The target is the toxin component of a bacterial toxin-antitoxin system. Its site for this binder is a largely helical surface bordered by loops, where acidic and basic side chains lie beside aliphatic and aromatic ones.

Target sequence: MRLKILADESVDFRIVTNLMNEGFEVISVLKEYQGIQDREVLELAHRFEALLLTEDKDFGEWVFAHKFRQTSVIFLRYYASEIEHIRRSVIKVLREHNVSLYGKFVVVTVKKIRIREIL

The binder was a nanobody of 119 residues, with this starting sequence: QVQLVESGGGLVQAGGSLRLSCAASGSLSNIIFMGWYRQAPGKQRELVAAILISGVAVYADSVKGRFTISRDNAKNTVYLQMNSLKPGDTAVYYCNLVQYVSGTRQDYWGQGTQVTVSS

The two are predicted to dock like this:
Amino acid sequence: MRLKILADESVDFRIVTNLMNEGFEVISVLKEYQGIQDREVLELAHRFEALLLTEDKDFGEWVFAHKFRQTSVIFLRYYASEIEHIRRSVIKVLREHNVSLYGKFVVVTVKKIRIREIL
Amino acid sequence: QVQLVESGGGLVQAGGSLRLSCAASGSLSNIIFMGWYRQAPGKQRELVAAILISGVAVYADSVKGRFTISRDNAKNTVYLQMNSLKPGDTAVYYCNLVQYVSGTRQDYWGQGTQVTVSS
Repeated sequence: MRLKILADESVDFRIVTNLMNEGFEVISVLKEYQGIQDREVLELAHRFEALLLTEDKDFGEWVFAHKFRQTSVIFLRYYASEIEHIRRSVIKVLREHNVSLYGKFVVVTVKKIRIREIL
Repeated sequence: QVQLVESGGGLVQAGGSLRLSCAASGSLSNIIFMGWYRQAPGKQRELVAAILISGVAVYADSVKGRFTISRDNAKNTVYLQMNSLKPGDTAVYYCNLVQYVSGTRQDYWGQGTQVTVSS
């Protein structure tokens, strides 16, 4: 696997742990860089060449309105009752799309994904 | 608009130490990332260390425990203390600064300073 994932503080740690157990390289902001601001998270993901995994809707504003176009994002949108479904959905997206996720803003729900080019 | 001046490079024996400095001047604003990359001949440029606006330091795994980055905000200068140097640390070290001005990300690079570690 060639993906690197940076999970911001908003991501439920059960999802982070599950990705690690499935063999993904995951950097946890909560564990390693606690307390950094959203624009610092975006810059760090860019510098590590990582996909930013987040549950924080504000990253859409940063990428599209504030033109942080160097960072690839996977945004998880789900209800708390859907945690077991969304865990499987994110793994499926990562395995099926792999490196093609770079340069994209991907919204993942339990039902579907939506992909938007960042360019 | 922004100038970065590196200093402190040179030739040193393995096990030795060097301290790099990078002074930023010009139209400085919301600096979000300031730090060091390095590039050895025939290799890709790689992140070495950086300080985020929050004060959090980031290090490449290959230098953790040996290199320390620090910042003097009054002088807009970052320092890289490099201890226990190895021949594999031989590279041109580039200072990098990212700032955000009116929604625009600006990315600046220094000219580089050579670090050579002899065995």

All structures and effects reported here come from computational prediction, and none was measured. Residues are numbered sequentially along each chain, not by an antibody scheme. Mutations were always in the binder, and each variant was compared with the parent sequence, meaning the best design up to that point.

The first variant changed tyrosine 100 to phenylalanine and arginine 105 to glutamine, both in CDR3. Tyr100 had rested on the target's Phe68, while Arg105 formed a salt bridge with its Glu43, touched its Gln70 and lay near the like charge of its Arg47. In the model, this variant behaved as a severely compromised binder. It had no reliable pose. Losing the salt bridge may have been costly, but the tyrosine's hydroxyl went at the same time.

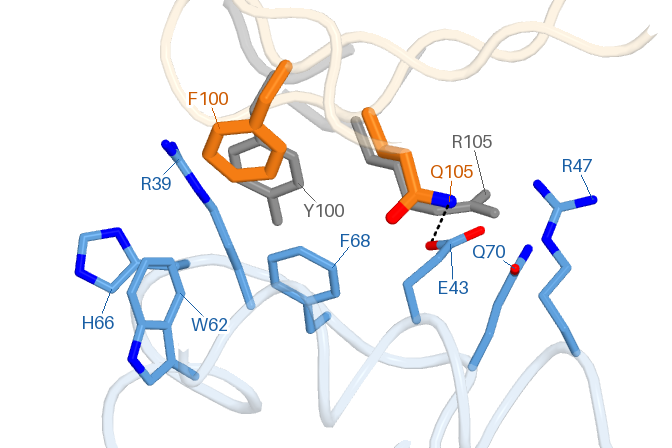
Arginine 105 to glutamine and tyrosine 100 to phenylalanine near the target's Glu43, Arg47 and Phe68, with old side chains in gray, new ones in orange and target residues in blue. These views use one predicted model apiece and draw its polar contacts as dashes; the text goes by what most predictions agree on, which may be fewer bonds.

Next came isoleucine 32 to alanine in CDR1, with tyrosine 100 to isoleucine. Ile32 had lain against the target's Arg39 and Glu43, and Tyr100 against its Phe68. Predicted binding fell steeply. Again the complex could not be placed with confidence, perhaps because shrinking both side chains removed too much nonpolar contact.

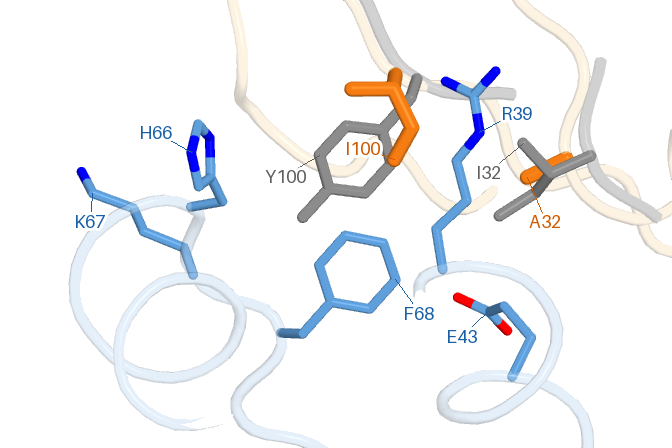
Tyrosine 100 to isoleucine and isoleucine 32 to alanine, with the target's Arg39, Glu43 and Phe68.

Phenylalanine 33 to tyrosine in CDR1 was paired with isoleucine 53 to phenylalanine in CDR2. Phe33 had covered the target's Glu43 and Arg47, and Ile53 had touched its Glu40 and made a backbone hydrogen bond to it. Our calculations indicated that the pair was roughly neutral toward complex formation, so the parent sequence was retained. The new tyrosine kept both contacts and Phe53 kept the backbone bond, although packing was lost between position 53 and Glu40 and between Ile32 and Glu43. A backbone bond needs no particular side chain, which may explain the tolerance.

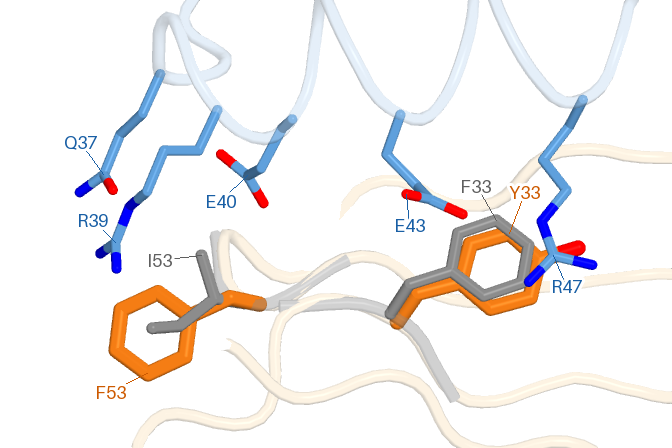
Phenylalanine 33 to tyrosine and isoleucine 53 to phenylalanine, with the target's Glu40, Glu43 and Arg47.

Valine 98 to alanine shortened a CDR3 side chain that had pressed against the target's Glu43. Relative to the parent sequence, it seemed to favor complex formation in the model, and it was carried forward. Ala98 only grazed Glu43 and Arg47, and the binder's framework residue Tyr37 stopped packing against Arg47. Added contact therefore did not explain the gain. Possibly the smaller side chain gave these charged target residues more room to meet their polar partners.

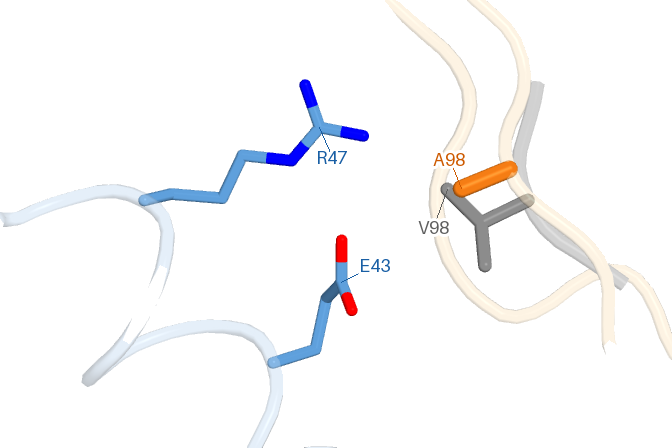
Valine 98 to alanine, with the target's Glu43 and Arg47.

Isoleucine 53 to glycine was combined with aspartate 107 to glutamate in CDR3. Ile53 had supplied its backbone bond to the target's Glu40, and Asp107 a salt bridge to its Arg47. This variant behaved as an improved binder in the calculations and became the parent sequence. Both interactions persisted. Glycine may have relaxed the loop, or the longer glutamate may have reached the arginine more comfortably, but neither mutation was tested alone.

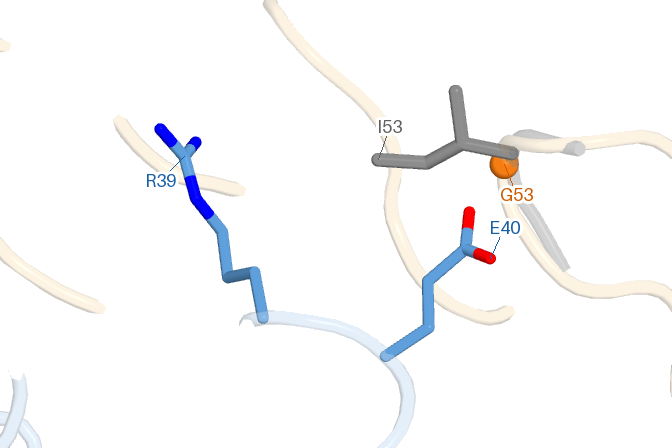
Isoleucine 53 to glycine, with the target's Arg39 and Glu40.

Serine 54 to phenylalanine altered a CDR2 residue that had hydrogen bonded to the target's Glu40 through both backbone and side chain. Modelled binding went down. Phe54 kept the backbone bond and leaned on the target's Gln37 and Glu40, but had no hydroxyl to offer. The new packing was apparently a poor exchange for a hydrogen bond to a carboxylate.

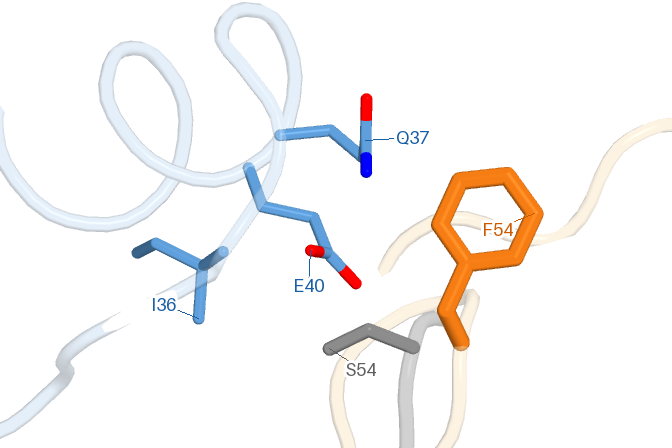
Serine 54 to phenylalanine, with the target's Ile36, Gln37 and Glu40.

Another variant carried phenylalanine 33 to glycine and, in CDR2, valine 56 to isoleucine. Phe33 had lain across the target's Glu43 and Arg47, and Val56 against its Ile36. Our calculations indicated that these mutations disfavored complex formation. Ile56 still met Ile36, and Gly33 made a backbone bond to Arg47. The binder's Asn30 gained a hydrogen bond to the target's Arg39, and its Leu47 reached the target's Arg47 and Phe48. However, Arg47 lost its hydrogen bond from Tyr37 and its salt bridge with Glu107, suggesting that the ring had helped position it.

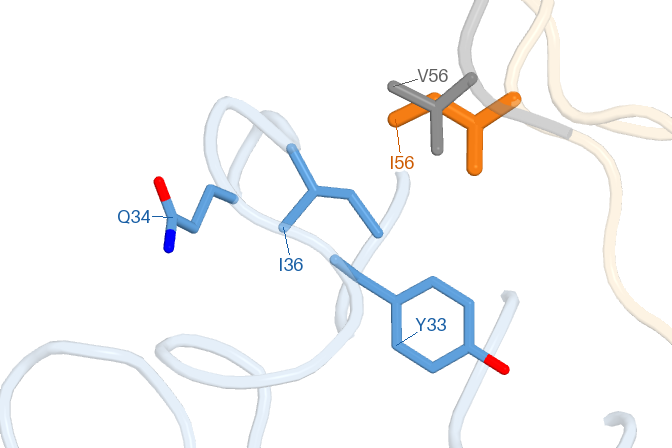
Valine 56 to isoleucine, with the target's Tyr33, Gln34 and Ile36.

Glycine 53 to arginine was tried with alanine 98 to leucine. Gly53 had bonded to the target's Glu40 through its backbone, and Ala98 had brushed its Glu43 and Arg47. Compared with the parent sequence, the pair was predicted to disfavor complex formation strongly. The nanobody adopted a different pose, with Arg53 packing and backbone bonding to the target's Tyr33, and Leu98 against its Arg47. Either larger side chain could have upset the original fit.

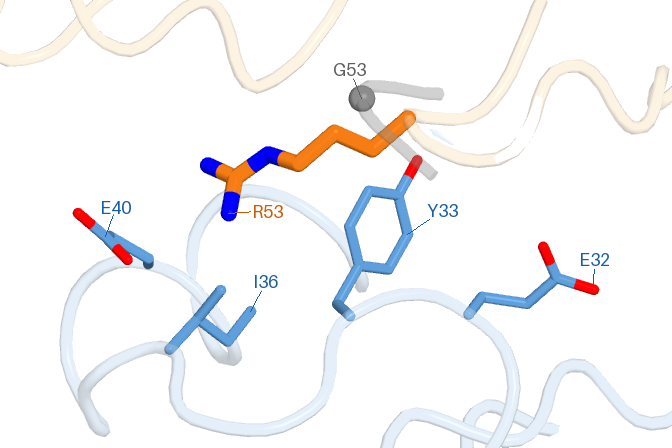
Glycine 53 to arginine, with the old binder laid onto the new pose and the target's Tyr33, Ile36 and Glu40 drawn.

Leucine 52 to glycine in CDR2 accompanied arginine 105 to lysine. Leu52 had nestled against the target's Ile36, Glu40 and Leu44, while Arg105 paired with its Glu43. The variant behaved as a badly compromised binder in the model. Lys105 preserved the salt bridge and hydrogen bonded to the target's Gln70, but Gly52 scarcely reached Glu40. Despite some new packing elsewhere, the target's Arg47 lost its contacts with Phe33 and Tyr37. Stripping away the leucine's hydrophobic surface was a plausible cause, although the lysine may have contributed.

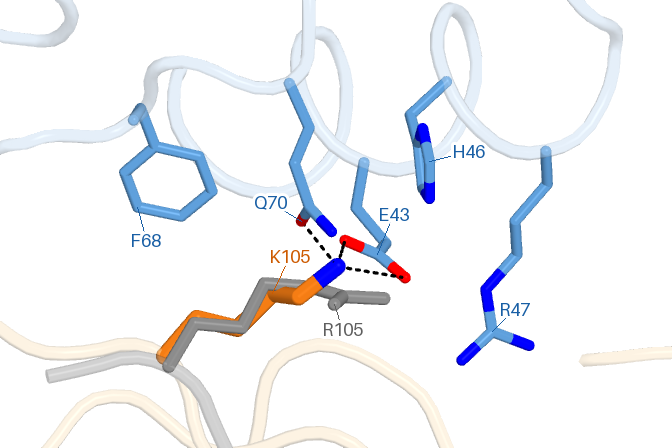
Arginine 105 to lysine, with the target's Glu43, Arg47 and Gln70.

Leucine 52 to isoleucine was then joined to tyrosine 100 to threonine. Leu52 had contacted the target's Ile36, Glu40 and Leu44, and Tyr100 its Arg39 and Phe68. Binding was predicted to drop. Thr100 hydrogen bonded to Arg39 and still touched Phe68, but Ile52 only skimmed Glu40 and Leu44. Gly53 lost its bond to Glu40, Val56 moved from Ile36 to the target's Tyr33, and Val58 left Leu44. Isoleucine branches nearer the backbone than leucine does, which may have displaced CDR2.

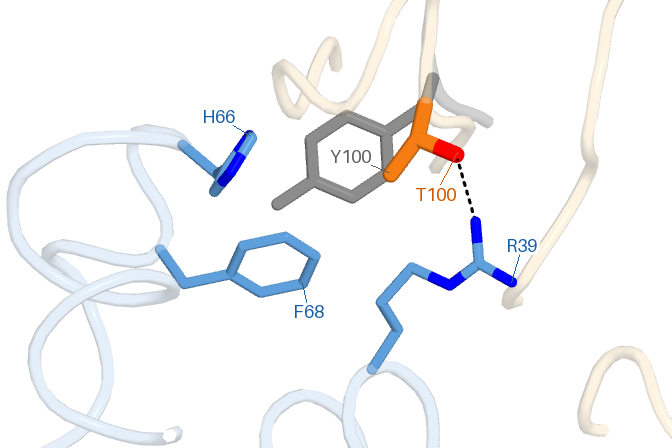
Tyrosine 100 to threonine, with the target's Arg39, His66 and Phe68.

Valine 101 to alanine and threonine 104 to serine trimmed CDR3 residues that had no consistent contact with the target. Our calculations indicated that this favored complex formation, and both mutations entered the parent sequence. Ala101 remained out of contact, and Ser104 lightly touched the target's His66. Nearby, Tyr100 gained packing with the target's Trp62 and a hydrogen bond to His66, while Arg105 reached its Phe68. Removing branched side chains may have let the loop settle closer, an indirect benefit that could not be assigned to either mutation.

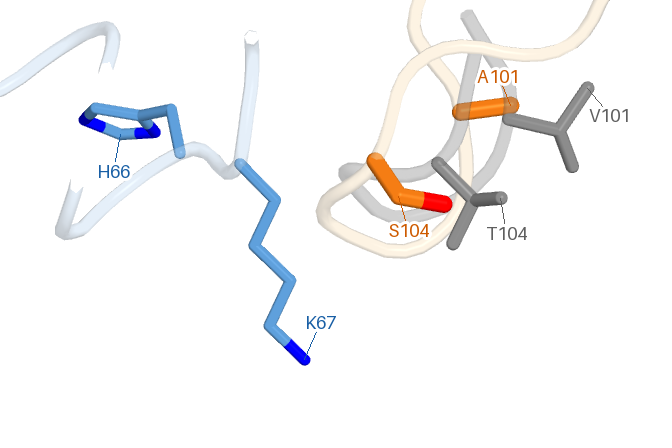
Threonine 104 to serine and valine 101 to alanine, with the target's His66 and Lys67.

The following variant combined leucine 52 to isoleucine with alanine 98 to phenylalanine. In the parent sequence, Leu52 sat on the target's Ile36 and Glu40, and Ala98 just reached its Glu43 and Arg47. Against that parent, the mutations seemed to disfavor the modelled complex heavily. Ile52 traded Ile36 for the target's Leu44, Phe98 lay against its Glu43 and Phe68, and Tyr100 lost its contact with Trp62. The added ring may have crowded CDR3 while the isoleucine disturbed CDR2.

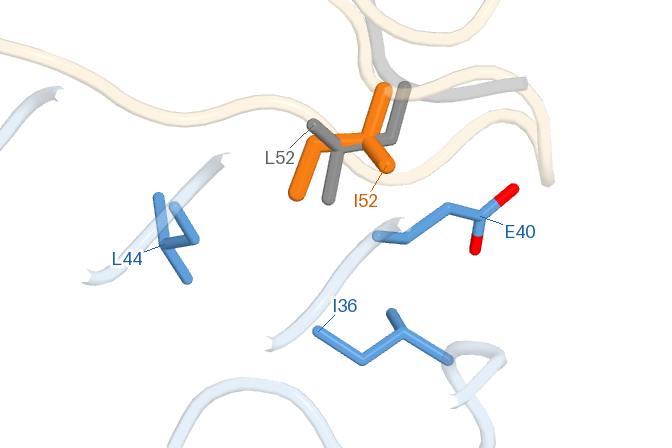
Leucine 52 to isoleucine, with the target's Ile36, Glu40 and Leu44.

Serine 54 to aspartate was made together with arginine 105 to leucine. Ser54 had hydrogen bonded to the target's Glu40, and Arg105 had engaged its Glu43 and Phe68. Computationally, this variant behaved as a greatly compromised binder. No dependable pose emerged. Both mutations probably suited this acidic stretch poorly, since one brought negative charge toward Glu40 and the other removed a positive partner from Glu43.

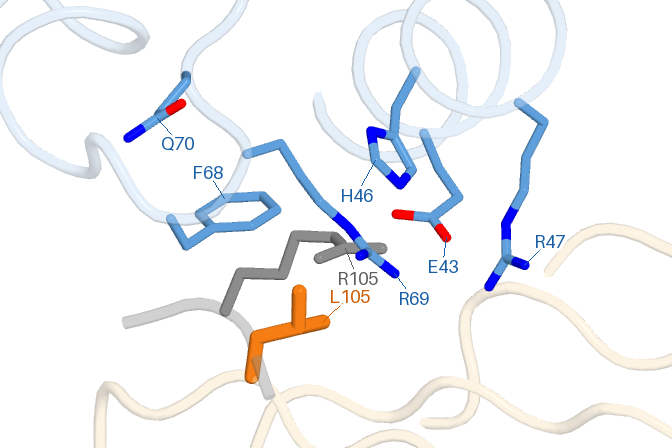
Arginine 105 to leucine, with the target's Glu43, Arg47 and Phe68.

Phenylalanine 33 to tyrosine returned, now with leucine 52 to phenylalanine. Phe33 had contacted the target's Glu43 and Arg47, and Leu52 its Ile36 and Glu40. Expected binding decreased. The tyrosine maintained both contacts, whereas Phe52 left Ile36 and spread over the target's Glu40, Glu43 and Leu44. Because the tyrosine had been tolerated in an earlier pair, the ring at position 52 was the likelier cause.

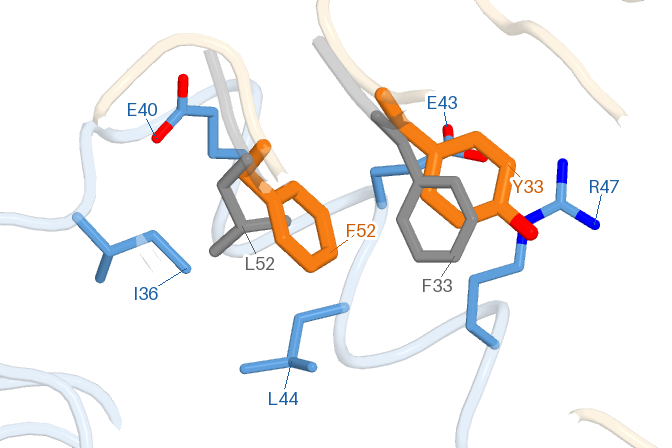
Leucine 52 to phenylalanine and phenylalanine 33 to tyrosine, with the target's Ile36, Glu40, Glu43, Leu44 and Arg47.

Phenylalanine 33 to leucine was coupled with serine 54 to glutamate. The ring had rested on the target's Glu43 and Arg47, and the serine had bonded to its Glu40. Our calculations indicated that the combination sharply disfavored complex formation. Leu33 retained the packing partners. Glu54 hydrogen bonded to the target's Gln37, but lost the bonds to Glu40 and placed a like charge beside it. Repulsion probably contributed, though the missing aromatic ring may also have mattered.

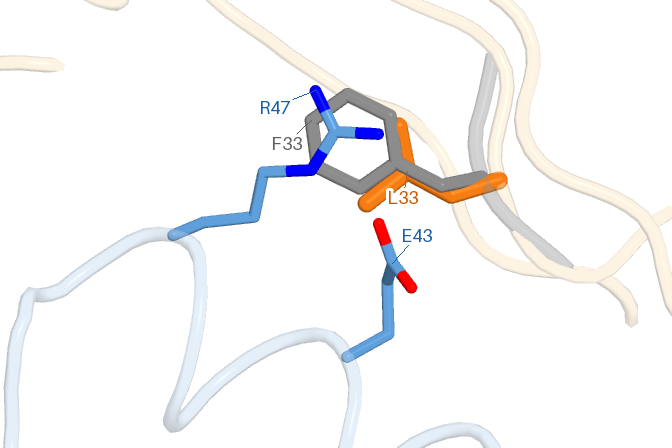
Phenylalanine 33 to leucine, with the target's Glu43 and Arg47.

Alanine 98 to isoleucine enlarged the side chain that had been grazing the target's Glu43 and Arg47. Relative to the parent sequence, it seemed to disfavor complex formation in the model. Ile98 packed against both residues, so more contact came with a poorer result. Together with the valine, leucine and phenylalanine seen here, this suggested that bulk was unwelcome beside these charged side chains.

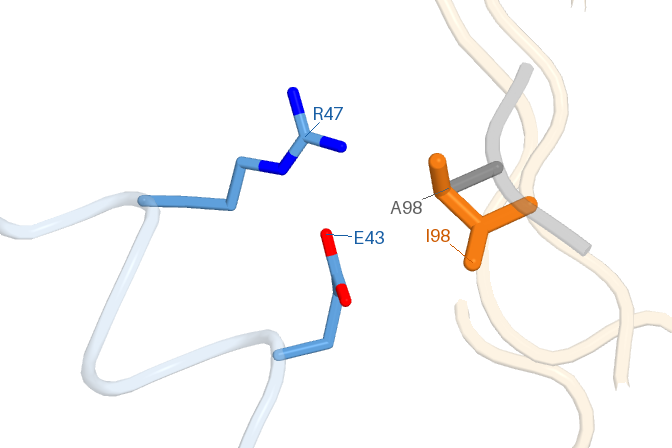
Alanine 98 to isoleucine, with the target's Glu43 and Arg47.

Leucine 52 to arginine was paired with serine 104 to glutamate. Leu52 had lain on the target's Ile36 and Glu40, and Ser104 at the edge of its His66. The variant was predicted to behave as a severely compromised binder. Its pose was too uncertain to interpret. Arginine might have complemented Glu40, but a charged group could have been hard to accommodate beside Ile36, and the glutamate's part remained unknown.

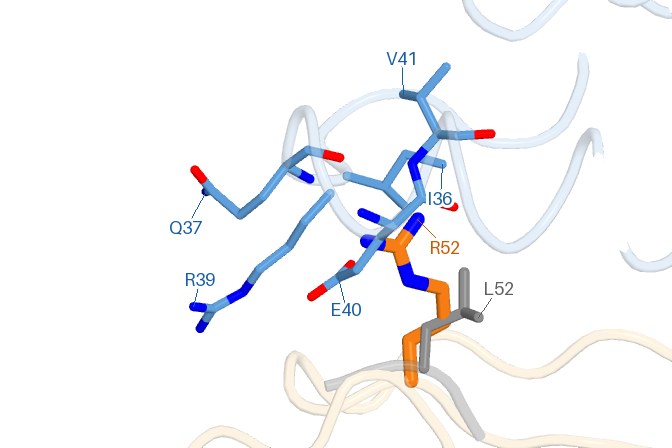
Leucine 52 to arginine, with the variant laid onto the earlier design's pose and the target's Ile36, Arg39 and Glu40 drawn.

Leucine 52 to isoleucine was also combined with serine 104 to tyrosine, replacing the residues that had met the target's Ile36 and Glu40 and brushed its His66. Computed binding went down. Tyr104 found no lasting contact, although Tyr100 gained a bond to the backbone of His66. Once more, position 52 lost Ile36 and Val56 touched the target's Tyr33. This recurring shift pointed toward the isoleucine, though it was never tested alone.

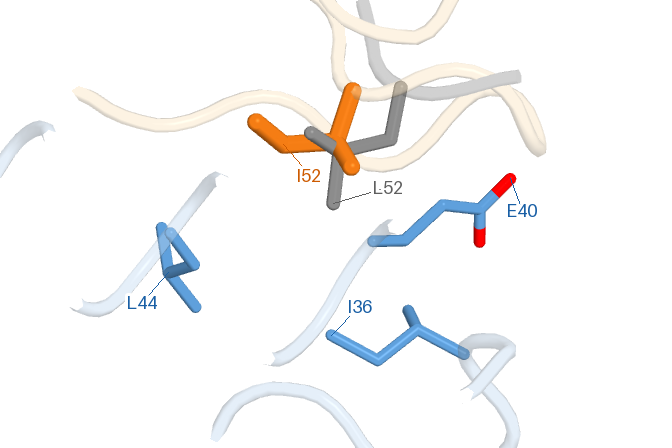
Leucine 52 to isoleucine, with the target's Ile36, Glu40 and Leu44.

The best design overall carried isoleucine 53 to glycine, valine 98 to alanine, valine 101 to alanine, threonine 104 to serine and aspartate 107 to glutamate. It was predicted to bind far better than the starting nanobody, with a confidently modelled interface.

Final sequence: QVQLVESGGGLVQAGGSLRLSCAASGSLSNIIFMGWYRQAPGKQRELVAAILGSGVAVYADSVKGRFTISRDNAKNTVYLQMNSLKPGDTAVYYCNLAQYASGSRQEYWGQGTQVTVSS

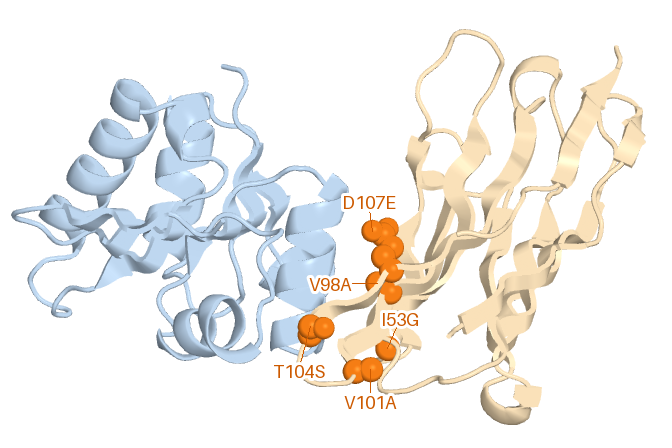
The whole final complex, with the target in pale blue, the binder in pale orange and side chains that differ from the start as orange spheres.

For this target, the predictions favored a binder that satisfied the charged residues Glu40, Glu43 and Arg47. Glu40 took hydrogen bonds from the binder's Gly53 backbone and from Ser54, where a small hydrogen bond donor appeared preferable. Glu43 paired with Arg105, while Arg47 paired with Glu107 and hydrogen bonded to Tyr37 and Asn96. An aromatic ring at binder position 33 covered both Glu43 and Arg47.

Nonpolar contacts flanked this polar center. On one side, the binder's Leu52 and Val56 met the target's Ile36, and Val58 met its Tyr33, Leu44 and Phe48. On the other, Tyr100 lay against the target's Trp62, His66 and Phe68 and hydrogen bonded to His66, while Ile32 touched its Arg39 and Phe68.

The predictions favored alanine at binder position 98 and, as a pair, small residues at 101 and 104. They argued against bulk at 98 and against an aromatic or acidic residue at 54. Every variant that replaced Leu52, Tyr100 or Arg105 also fared worse, although each carried a second mutation. Overall, the modelled interface gained from keeping its main contacts and trimming the side chains around them.